# Mutations at the interface of an antibody Fv with YedF

The starting design was an antibody Fv directed against YedF, a sulfurtransferase-like selenium metabolism protein from Bacillales.

Target sequence: MVIDYTLDLRGEPCPFPVIYSLETLKDMKKGEVLQVIADCPASFKNVPEEVVKHGYTLAKEPYKDGQDLYFFIQV

Starting design: VH: QVQLVQSGAEVKKPGASVKVSCKAFGYTFTYFAIHWVRQAPGQGLEWVGWIRIRNGRTNYAQKFQGRVTMTRDTSISTAYMELSRLRSDDTAVYYCARGDPLFGSLAIWGQGTMVTVSS VL: DIQMTQSPSSVSASVGDRVTIACRASESVGKELNWYQQRPGKAPQLLIYAASKLASGVPSRFSGSGSGTDFTLTINSLQPEDFATYYCQQARNGRLTFGGGTKLEIK

The two are predicted to dock like this:
Amino acid sequence: MVIDYTLDLRGEPCPFPVIYSLETLKDMKKGEVLQVIADCPASFKNVPEEVVKHGYTLAKEPYKDGQDLYFFIQV
Amino acid sequence: QVQLVQSGAEVKKPGASVKVSCKAFGYTFTYFAIHWVRQAPGQGLEWVGWIRIRNGRTNYAQKFQGRVTMTRDTSISTAYMELSRLRSDDTAVYYCARGDPLFGSLAIWGQGTMVTVSS
Amino acid sequence: DIQMTQSPSSVSASVGDRVTIACRASESVGKELNWYQQRPGKAPQLLIYAASKLASGVPSRFSGSGSGTDFTLTINSLQPEDFATYYCQQARNGRLTFGGGTKLEIK
């Protein structure tokens, strides 16, 4: 899987990881993949749910690495 | 008009510290990161690090880890870079620049601050 | 950190020429590759972002291409004001590195 862009949102409180992810995705082209890293626990459910609601897809299953949460979102 | 205005030139002796300021105008300061980039005379561009203004999180180039501190004061829309234990090879122009969170591009640059370290 | 290699380090060209500058990353940076122009005594200015997107106000004679590790900046129909040094910069994982620069001199 090719990751076109990376967005490091560690340190941002909820709900900003969702907000920034959606703002970023709007500026991307179809087929491009965004990697998002966050560490606010609620983001593990909220980021995938909100990006799917907005018509994006998950290029890879979200996973945790310690406190760090990893998401892969395709436009 | 979006702009970044930096503090004036500094002359320092080896072993001292320098603190450069970068004041932002014309945009919501807390929405972006501020990057610091330096350029020694006749040399290329070198990334020093960034600070995310909203939360104060920093990311430093490894070569500066332990010697650089980036801070901000949101009440006056100002970012700071402090470099300690200065050496003659720290002589450079230091730029601040506003980072685009999506693409990591630096579209808005300050005018630069010359820091001269001489024995 | 990801190393960026630019080539050539300098080039002389005439007004009206087409110039191509190359940038290679030591590992994939996806499309997180930006180009800057720096005129003598001035701060750098963004030319191209996201590998191929033209920054605001930049003439269309500039273009960028590439993804992954190999990128090019092309200047079509070189103008006298294009005399400058050009830098590529990668942004993978929020850590930036610049290429060594390419000095463009007009014959």
């Amino acid at each position: 899987m090719v990751i076109d862009y990376t967005l490091d949102l560690r340190g941002e409180p909820c709900p900003f990881p969702v907000i920034y992810s959606l703002e970023t995705l709007k500026d991307m082209k179809k087929g491009e993949v965004l990697q998002v890293i966050a560490d606010c626990p609620a983001s593990f459910k909220n980021v995938p749910e909100e990006v799917v609601k907005h018509g994006y897809t998950l290029a890879k299953e979200p996973y945790k690495d310690g406190q760090d949460l990893y998401f892969f979102i395709q436009v | 008009q979006v702009q970044l205005v930096q503090s004036g030139a500094e002359v320092k002796k080896p072993g001292a510290s320098v603190k450069v300021s970068c004041k932002a105008f014309g945009y919501t300061f807390t929405y972006f990161a501020i990057h610091w980039v330096r350029q020694a005379p006749g040399q290329g561009l070198e990334w020093v690090g960034w600070i995310r203004i909203r939360n104060g999180r920093t990311n430093y180039a490894q070569k500066f880890q332990g010697r650089v501190t980036m801070t901000r004061d949101t009440s006056i829309s100002t970012a700071y870079m402090e470099l300690s234990r200065l050496r003659s090879d720290d002589t450079a122009v230091y730029y601040c620049a506003r980072g685009d969170p999506l693409f990591g591009s630096l579209a808005i640059w300050g005018q630069g601050t010359m820091v001269t370290v001489s024995s | 950190d990801i190393q960026m290699t630019q080539s050539p380090s300098s080039v002389s060209a005439s007004v009206g020429d087409r110039v191509t500058i190359a940038c290679r990353a030591s590992e994939s940076v996806g499309k997180e590759l930006n180009w800057y122009q720096q005129r003598p005594g001035k701060a750098p200015q963004l030319l191209i972002y996201a590998a191929s997107k033209l920054a605001s106000g930049v003439p269309s004679r500039f273009s960028g291409s590439g993804s992954g590790t190999d990128f090019t900046l092309t200047i079509n129909s070189l103008q006298p004001e294009d005399f400058a040094t050009y830098y590529c910069q990668q942004a993978r994982n929020g850590r930036l590195t610049f290429g060594g620069g390419t000095k463009l001199e007009i014959k």

VL lay along the target's N-terminal segment, from Ile3 to Thr6. In VH, CDR-H2 met the target loop spanning Arg10 to Glu12, while CDR-H3 rested against target Tyr5 and the helical Thr24. Numbering is sequential within each chain.

Every structure and outcome here reflects a computed picture of the interface, not an experiment. Each variant was made from, and compared with, the best design so far, called the reference.

## 1. VH Phe103 and VL Asn93

The first variant changed VH phenylalanine 103 to tyrosine and VL asparagine 93 to aspartate. The phenylalanine had rested on target Tyr5, and the asparagine's backbone had hydrogen-bonded to target Thr6. Predicted binding was essentially unchanged, and the reference stood. Both contacts persisted, and VL Lys31 gained packing against target Asp4. Presumably the retained ring and a bond made through the backbone left little to disturb.

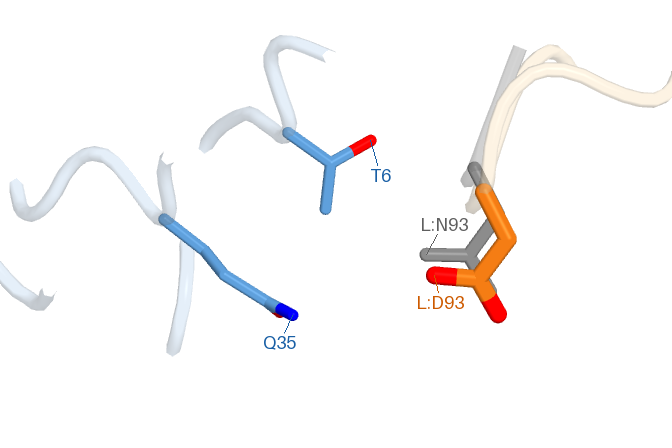
VL asparagine 93 (gray) to aspartate (orange) is shown beside target Thr6 and Gln35 (blue). Only one of the repeated predictions is pictured each time, with dashes for its possible hydrogen bonds; the discussion ignores those that don't recur across predictions.

## 2. VL Gly30 and Lys31

In CDR-L1, VL glycine 30 to tyrosine accompanied lysine 31 to glutamate. The glycine had grazed target Ile3 and Asp4. The lysine had shared a backbone hydrogen bond with target Asp4, lain against Tyr5 and formed a salt bridge with target Glu32. Predicted binding was far weaker, and neither mutation was kept. The Fv could not be placed reliably, perhaps because two carboxylates would repel or the tyrosine lacked room.

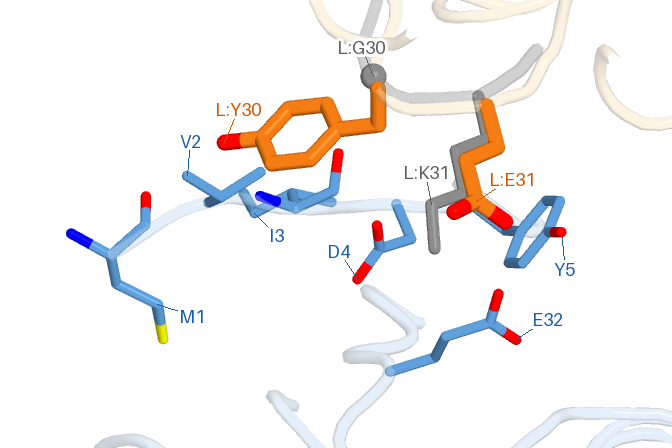
VL glycine 30 to tyrosine and lysine 31 to glutamate are overlaid on the reference pose near target Ile3, Asp4, Tyr5 and Glu32.

## 3. VH Arg57 and VL Asn93

VH arginine 57 to glutamine was paired with VL asparagine 93 to aspartate. The CDR-H2 arginine had lain against target Arg10 despite their like charges, and the asparagine's backbone had bonded to target Thr6. Computed binding went down sharply, leaving no dependable arrangement. Since variant 1 had tolerated the aspartate, the glutamine was the likelier cause.

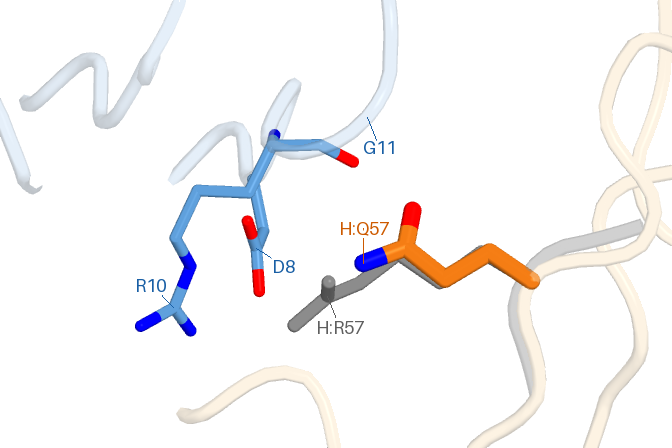
VH arginine 57 to glutamine is superimposed on the reference pose beside target Asp8, Arg10 and Gly11.

## 4. VH Phe103 and VL Arg92

This variant combined VH phenylalanine 103 to arginine with VL arginine 92 to leucine. The ring had contacted target Tyr5, while the CDR-L3 arginine had bonded to the backbone of target Ile3 and lain across Ile3 and Thr6. The variant was predicted to bind much worse. Its contacts were uncertain, but losing either the aromatic packing or the hydrogen bond could have been responsible.

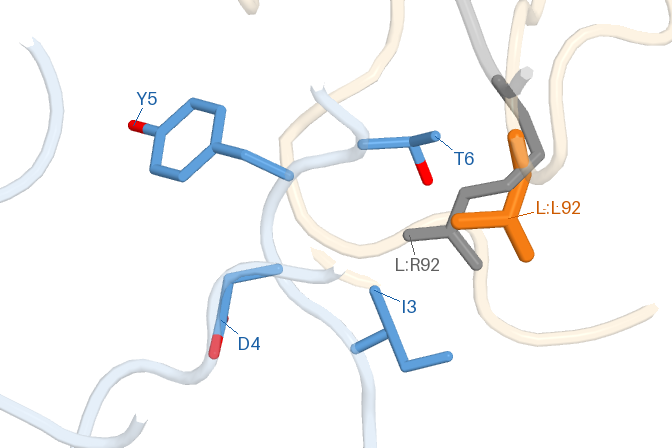
VL arginine 92 to leucine appears with target Ile3 through Thr6.

## 5. VH Arg54 and VL Lys31

Here the mutations were VH arginine 54 to leucine and VL lysine 31 to histidine. The arginine had hydrogen-bonded to Tyr20 on the target helix, and the lysine had engaged target Asp4, Tyr5 and Glu32. Predicted binding was much weaker, with no settled orientation. Leucine's side chain cannot hydrogen-bond, and histidine is short and mostly neutral, so either might explain the loss.

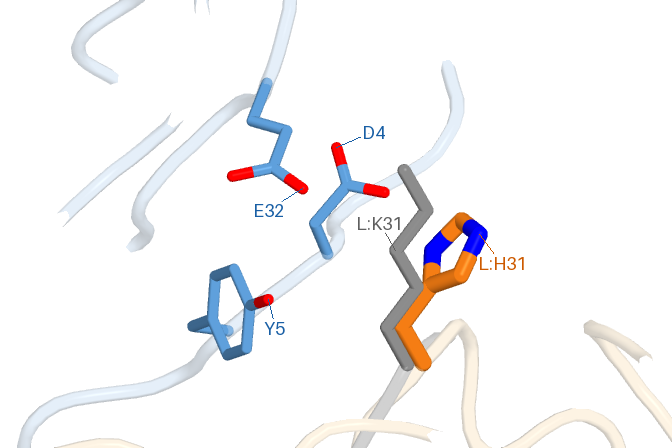
VL lysine 31 to histidine is laid onto the reference pose near target Asp4, Tyr5 and Glu32.

## 6. VH Arg57

VH arginine 57 to glutamine was next made alone, replacing the side chain beside target Arg10. Computed binding fell steeply, and the complex was poorly defined. This mutation was therefore enough to account for variant 3. Guanidinium groups can stack, and that packing may have outweighed the repulsion.

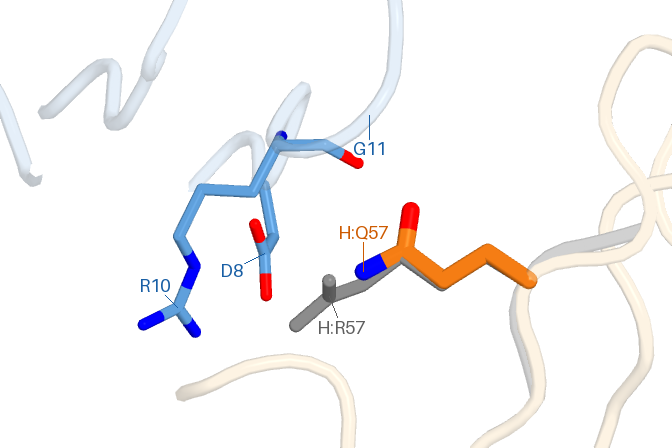
Target Asp8, Arg10 and Gly11 are drawn with VH arginine 57 to glutamine, overlaid on the reference pose.

## 7. VL Arg92

Changing VL arginine 92 to glycine removed the side chain that had met target Ile3 and Thr6. The Fv was predicted to bind far more weakly and had no clear placement. Lost contacts, possibly compounded by a more flexible loop, were the likely reason.

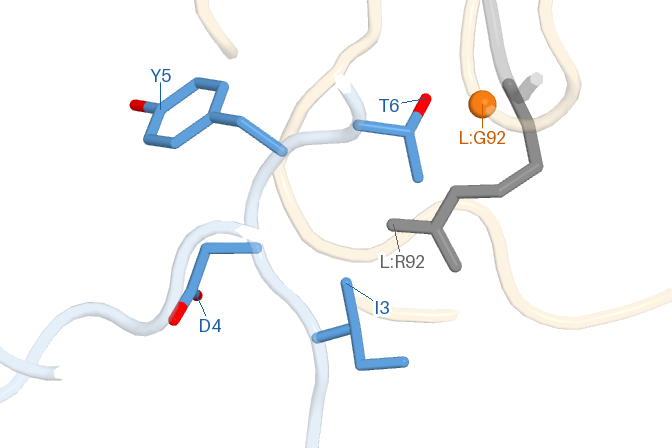
VL arginine 92 to glycine is superimposed on the reference pose along target Ile3 through Thr6.

## 8. VH Leu102 and VL Glu32

VH leucine 102 to isoleucine came with VL glutamate 32 to arginine. The leucine had touched target Thr24. The glutamate had rested against target Tyr5 and Thr6, hydrogen-bonding to the threonine's backbone and side chain. Predicted binding was far weaker, and new contacts could not be assigned. Arginine probably could not replace the carboxylate as an acceptor, although isoleucine's different branching may have contributed.

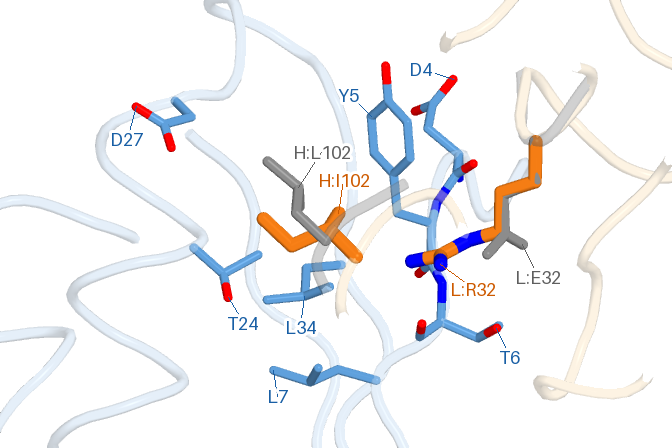
VH leucine 102 to isoleucine and VL glutamate 32 to arginine are overlaid on the reference pose near target Tyr5, Thr6, Thr24 and Asp27.

## 9. VL Arg92 and Asn93

Two adjacent mutations followed, VL arginine 92 to asparagine and asparagine 93 to tyrosine. Between them, the original residues had held target Ile3 and Thr6. Computed binding dropped a long way, and no trustworthy complex emerged. As in variants 4 and 7, the arginine's reach was plausibly missed; the tyrosine's effect could not be separated.

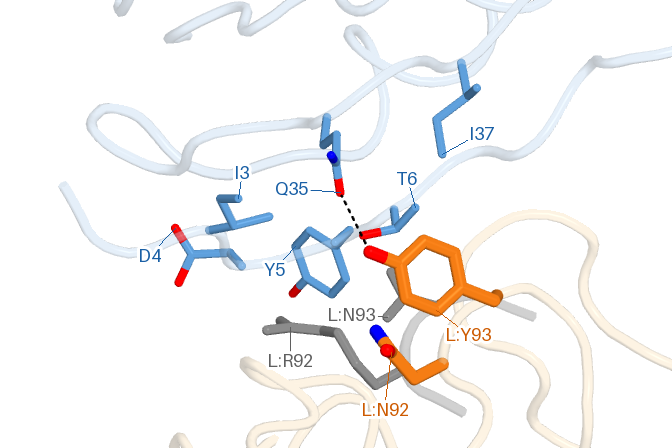
VL arginine 92 to asparagine and asparagine 93 to tyrosine appear beside target Ile3, Thr6, Gln35 and Ile37.

## 10. VH Pro101 and VL Gly30

This variant carried VH proline 101 to leucine and VL glycine 30 to threonine. The proline had only brushed target Leu7, and the glycine target Ile3 and Asp4. It was predicted to bind much worse, with its position unresolved. Such faint contacts explained little, but proline and glycine both influence backbone shape, so either loop may have been distorted.

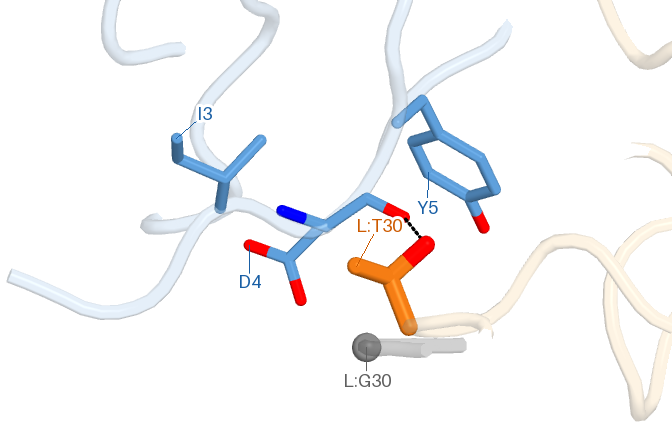
VL glycine 30 to threonine is shown with target Ile3, Asp4 and Tyr5.

## 11. VH Tyr31

The mutation of VH tyrosine 31 to phenylalanine removed a hydroxyl from a CDR-H1 residue with no consistent target contact. This variant was predicted to bind more tightly and replaced the starting design as the reference. The phenylalanine made no lasting contact either, so the contacts did not explain the gain.

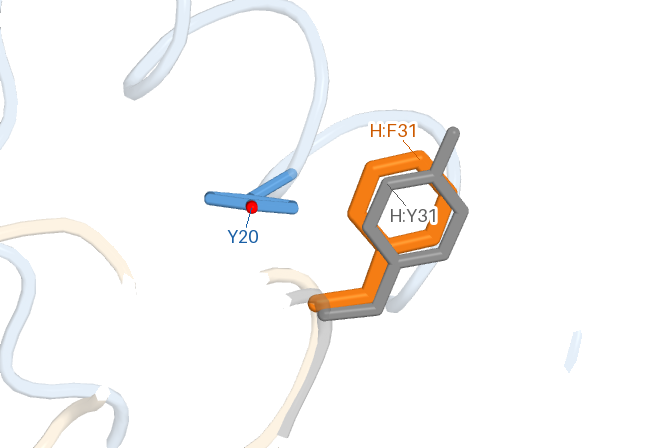
VH tyrosine 31 to phenylalanine is drawn with target Tyr20.

## 12. VL Lys53 and Ala91

VL lysine 53 to arginine was combined with VL alanine 91 to glutamine. The CDR-L2 lysine had sat near the like charge of target Lys29, and the alanine had skimmed target Thr6. Computed binding went up, and both mutations entered the reference.

The arginine hydrogen-bonded to the backbone of target Asp27, whereas the glutamine remained marginal. VH Leu102 gained contact with target Glu23 and lost it with Tyr5, and VH Phe103 reached target Asp27. The new hydrogen bond was a plausible cause, though neither mutation was tested alone.

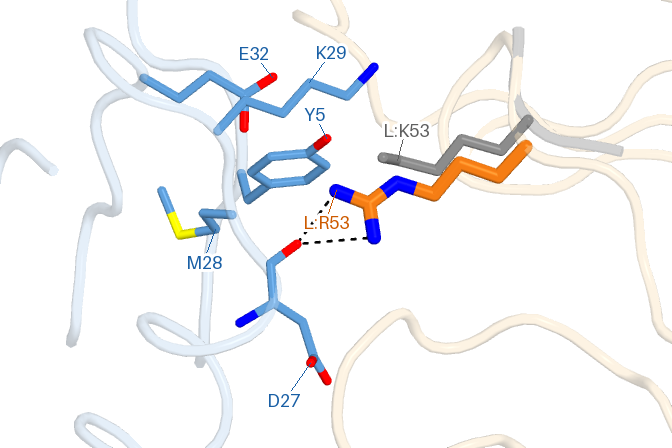
VL lysine 53 to arginine appears among target Tyr5, Asp27, Met28, Lys29 and Glu32.

## 13. VH Arg52 and VL Arg53

Next came VH arginine 52 to glutamine and VL arginine 53 to threonine. The former arginine had bonded to the backbone of target Asp8 and Arg10 and paired with Glu12; the latter had bonded to the target Asp27 backbone. Predicted binding was far weaker, and the reference was retained. No reliable interface was modelled, probably because shorter, neutral side chains could not sustain these links.

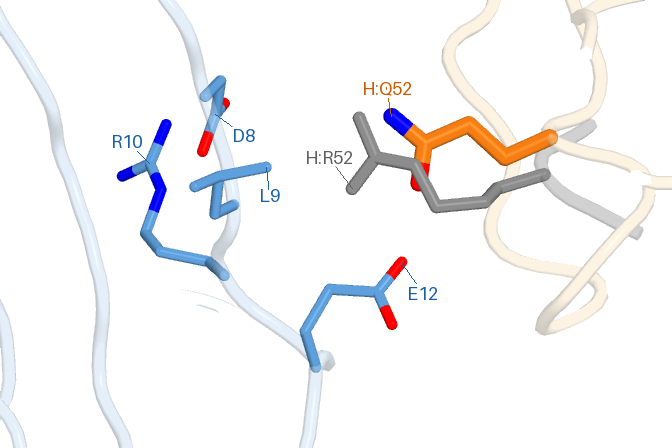
VH arginine 52 to glutamine is shown beside target Asp8, Leu9, Arg10 and Glu12.

## 14. VH Asn55 and VL Gln91

VH asparagine 55 to serine accompanied the reversion of VL glutamine 91 to alanine. The asparagine had bonded to the backbone of target Gly11, and the glutamine had scarcely met target Thr6. The variant was predicted to bind better and became the reference.

The serine hydrogen-bonded to target Glu12, while the alanine stayed peripheral. VH Leu102 returned from target Glu23 to Tyr5, VL Lys31 settled against target Asp4, and VL Arg53 approached target Lys29. A hydroxyl suits a carboxylate partner, which may explain the gain, although the reversion could have shared in it.

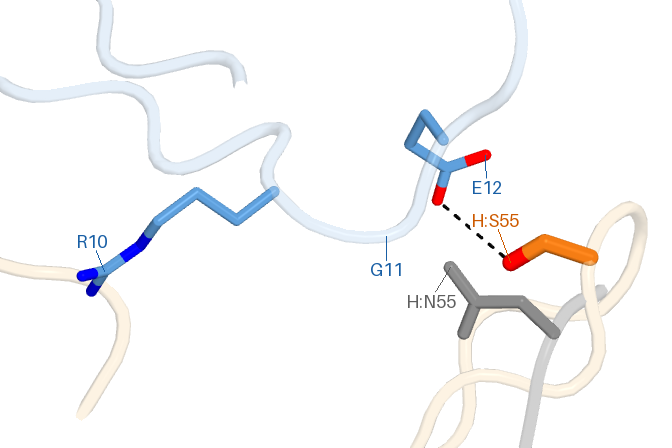
VH asparagine 55 to serine is drawn with target Arg10, Gly11 and Glu12.

## 15. VH Arg57 and Leu102

VH arginine 57 to glutamine was joined by VH leucine 102 to arginine. By now Arg57 lay against target Arg10, bonded to the Asp8 and Arg10 backbone, and formed a salt bridge with Asp8. The leucine touched target Tyr5, Thr24 and Asp27. Computed binding went down, and neither mutation was kept.

The glutamine retained only the Arg10 backbone bond. The new arginine kept Thr24 and formed a salt bridge with Asp27, but left Tyr5. VH Arg52 gained a bond to the target Arg10 backbone, while VH Ser55 lost its bond to Glu12 and VL Arg53 its packing against Lys29. The gains apparently did not offset the losses.

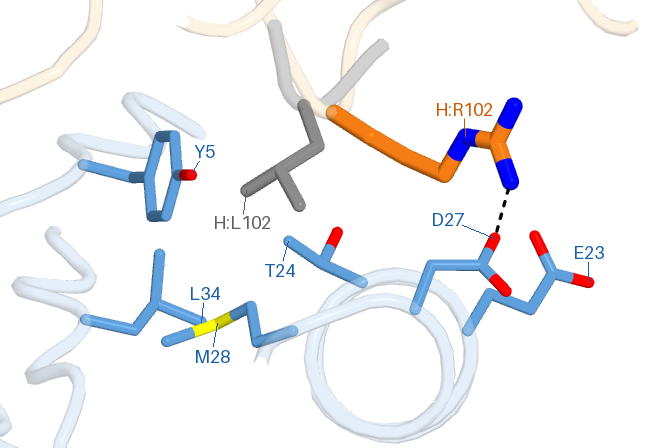
VH leucine 102 to arginine appears with target Tyr5, Glu23, Thr24 and Asp27.

## The final design and the target's preferences

Variant 14 was the best overall and was predicted to bind far more tightly than the start, through a confidently modelled interface. It carried VH tyrosine 31 to phenylalanine, VH asparagine 55 to serine and VL lysine 53 to arginine.

Final design: VH: QVQLVQSGAEVKKPGASVKVSCKAFGYTFTFFAIHWVRQAPGQGLEWVGWIRIRSGRTNYAQKFQGRVTMTRDTSISTAYMELSRLRSDDTAVYYCARGDPLFGSLAIWGQGTMVTVSS VL: DIQMTQSPSSVSASVGDRVTIACRASESVGKELNWYQQRPGKAPQLLIYAASRLASGVPSRFSGSGSGTDFTLTINSLQPEDFATYYCQQARNGRLTFGGGTKLEIK

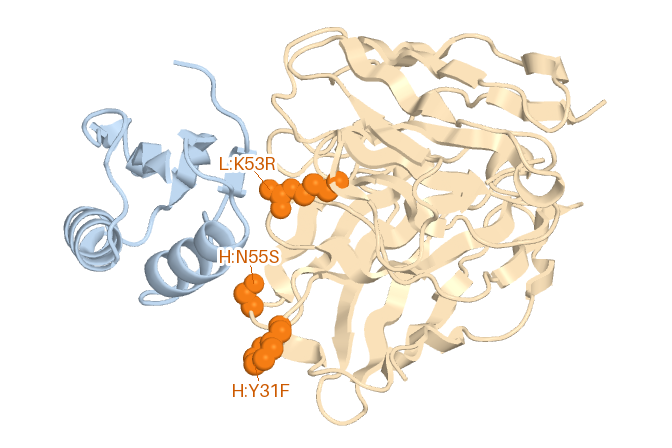
The final complex shows the target in pale blue and the Fv in pale orange, with side chains that differ from the start as orange spheres.

Along target Ile3 to Thr6, the predictions favored long, hydrogen-bonding residues: VL Arg92, VL Glu32 and VL Lys31, the last also pairing with target Glu32. At target Asp8 to Glu12, they favored VH Arg52 and Arg57 with a small hydroxyl at VH 55. Hydrophobic VH Pro101, Leu102 and Phe103 covered target Tyr5, Thr24 and Asp27, flanked by VH Arg54 at target Phe16 and Tyr20 and by VL Arg53 at target Asp27 and Glu32. Phenylalanine was preferred at VH 31, and VH 103 appeared to accept tyrosine.

Single mutations argued most clearly against giving up VH Arg57, despite its like-charged neighbor, or VL Arg92. Paired mutations also suggested avoiding charge reversals in CDR-L1, arginine at VH 102 or 103, and larger residues in place of VL Gly30 or VH Pro101.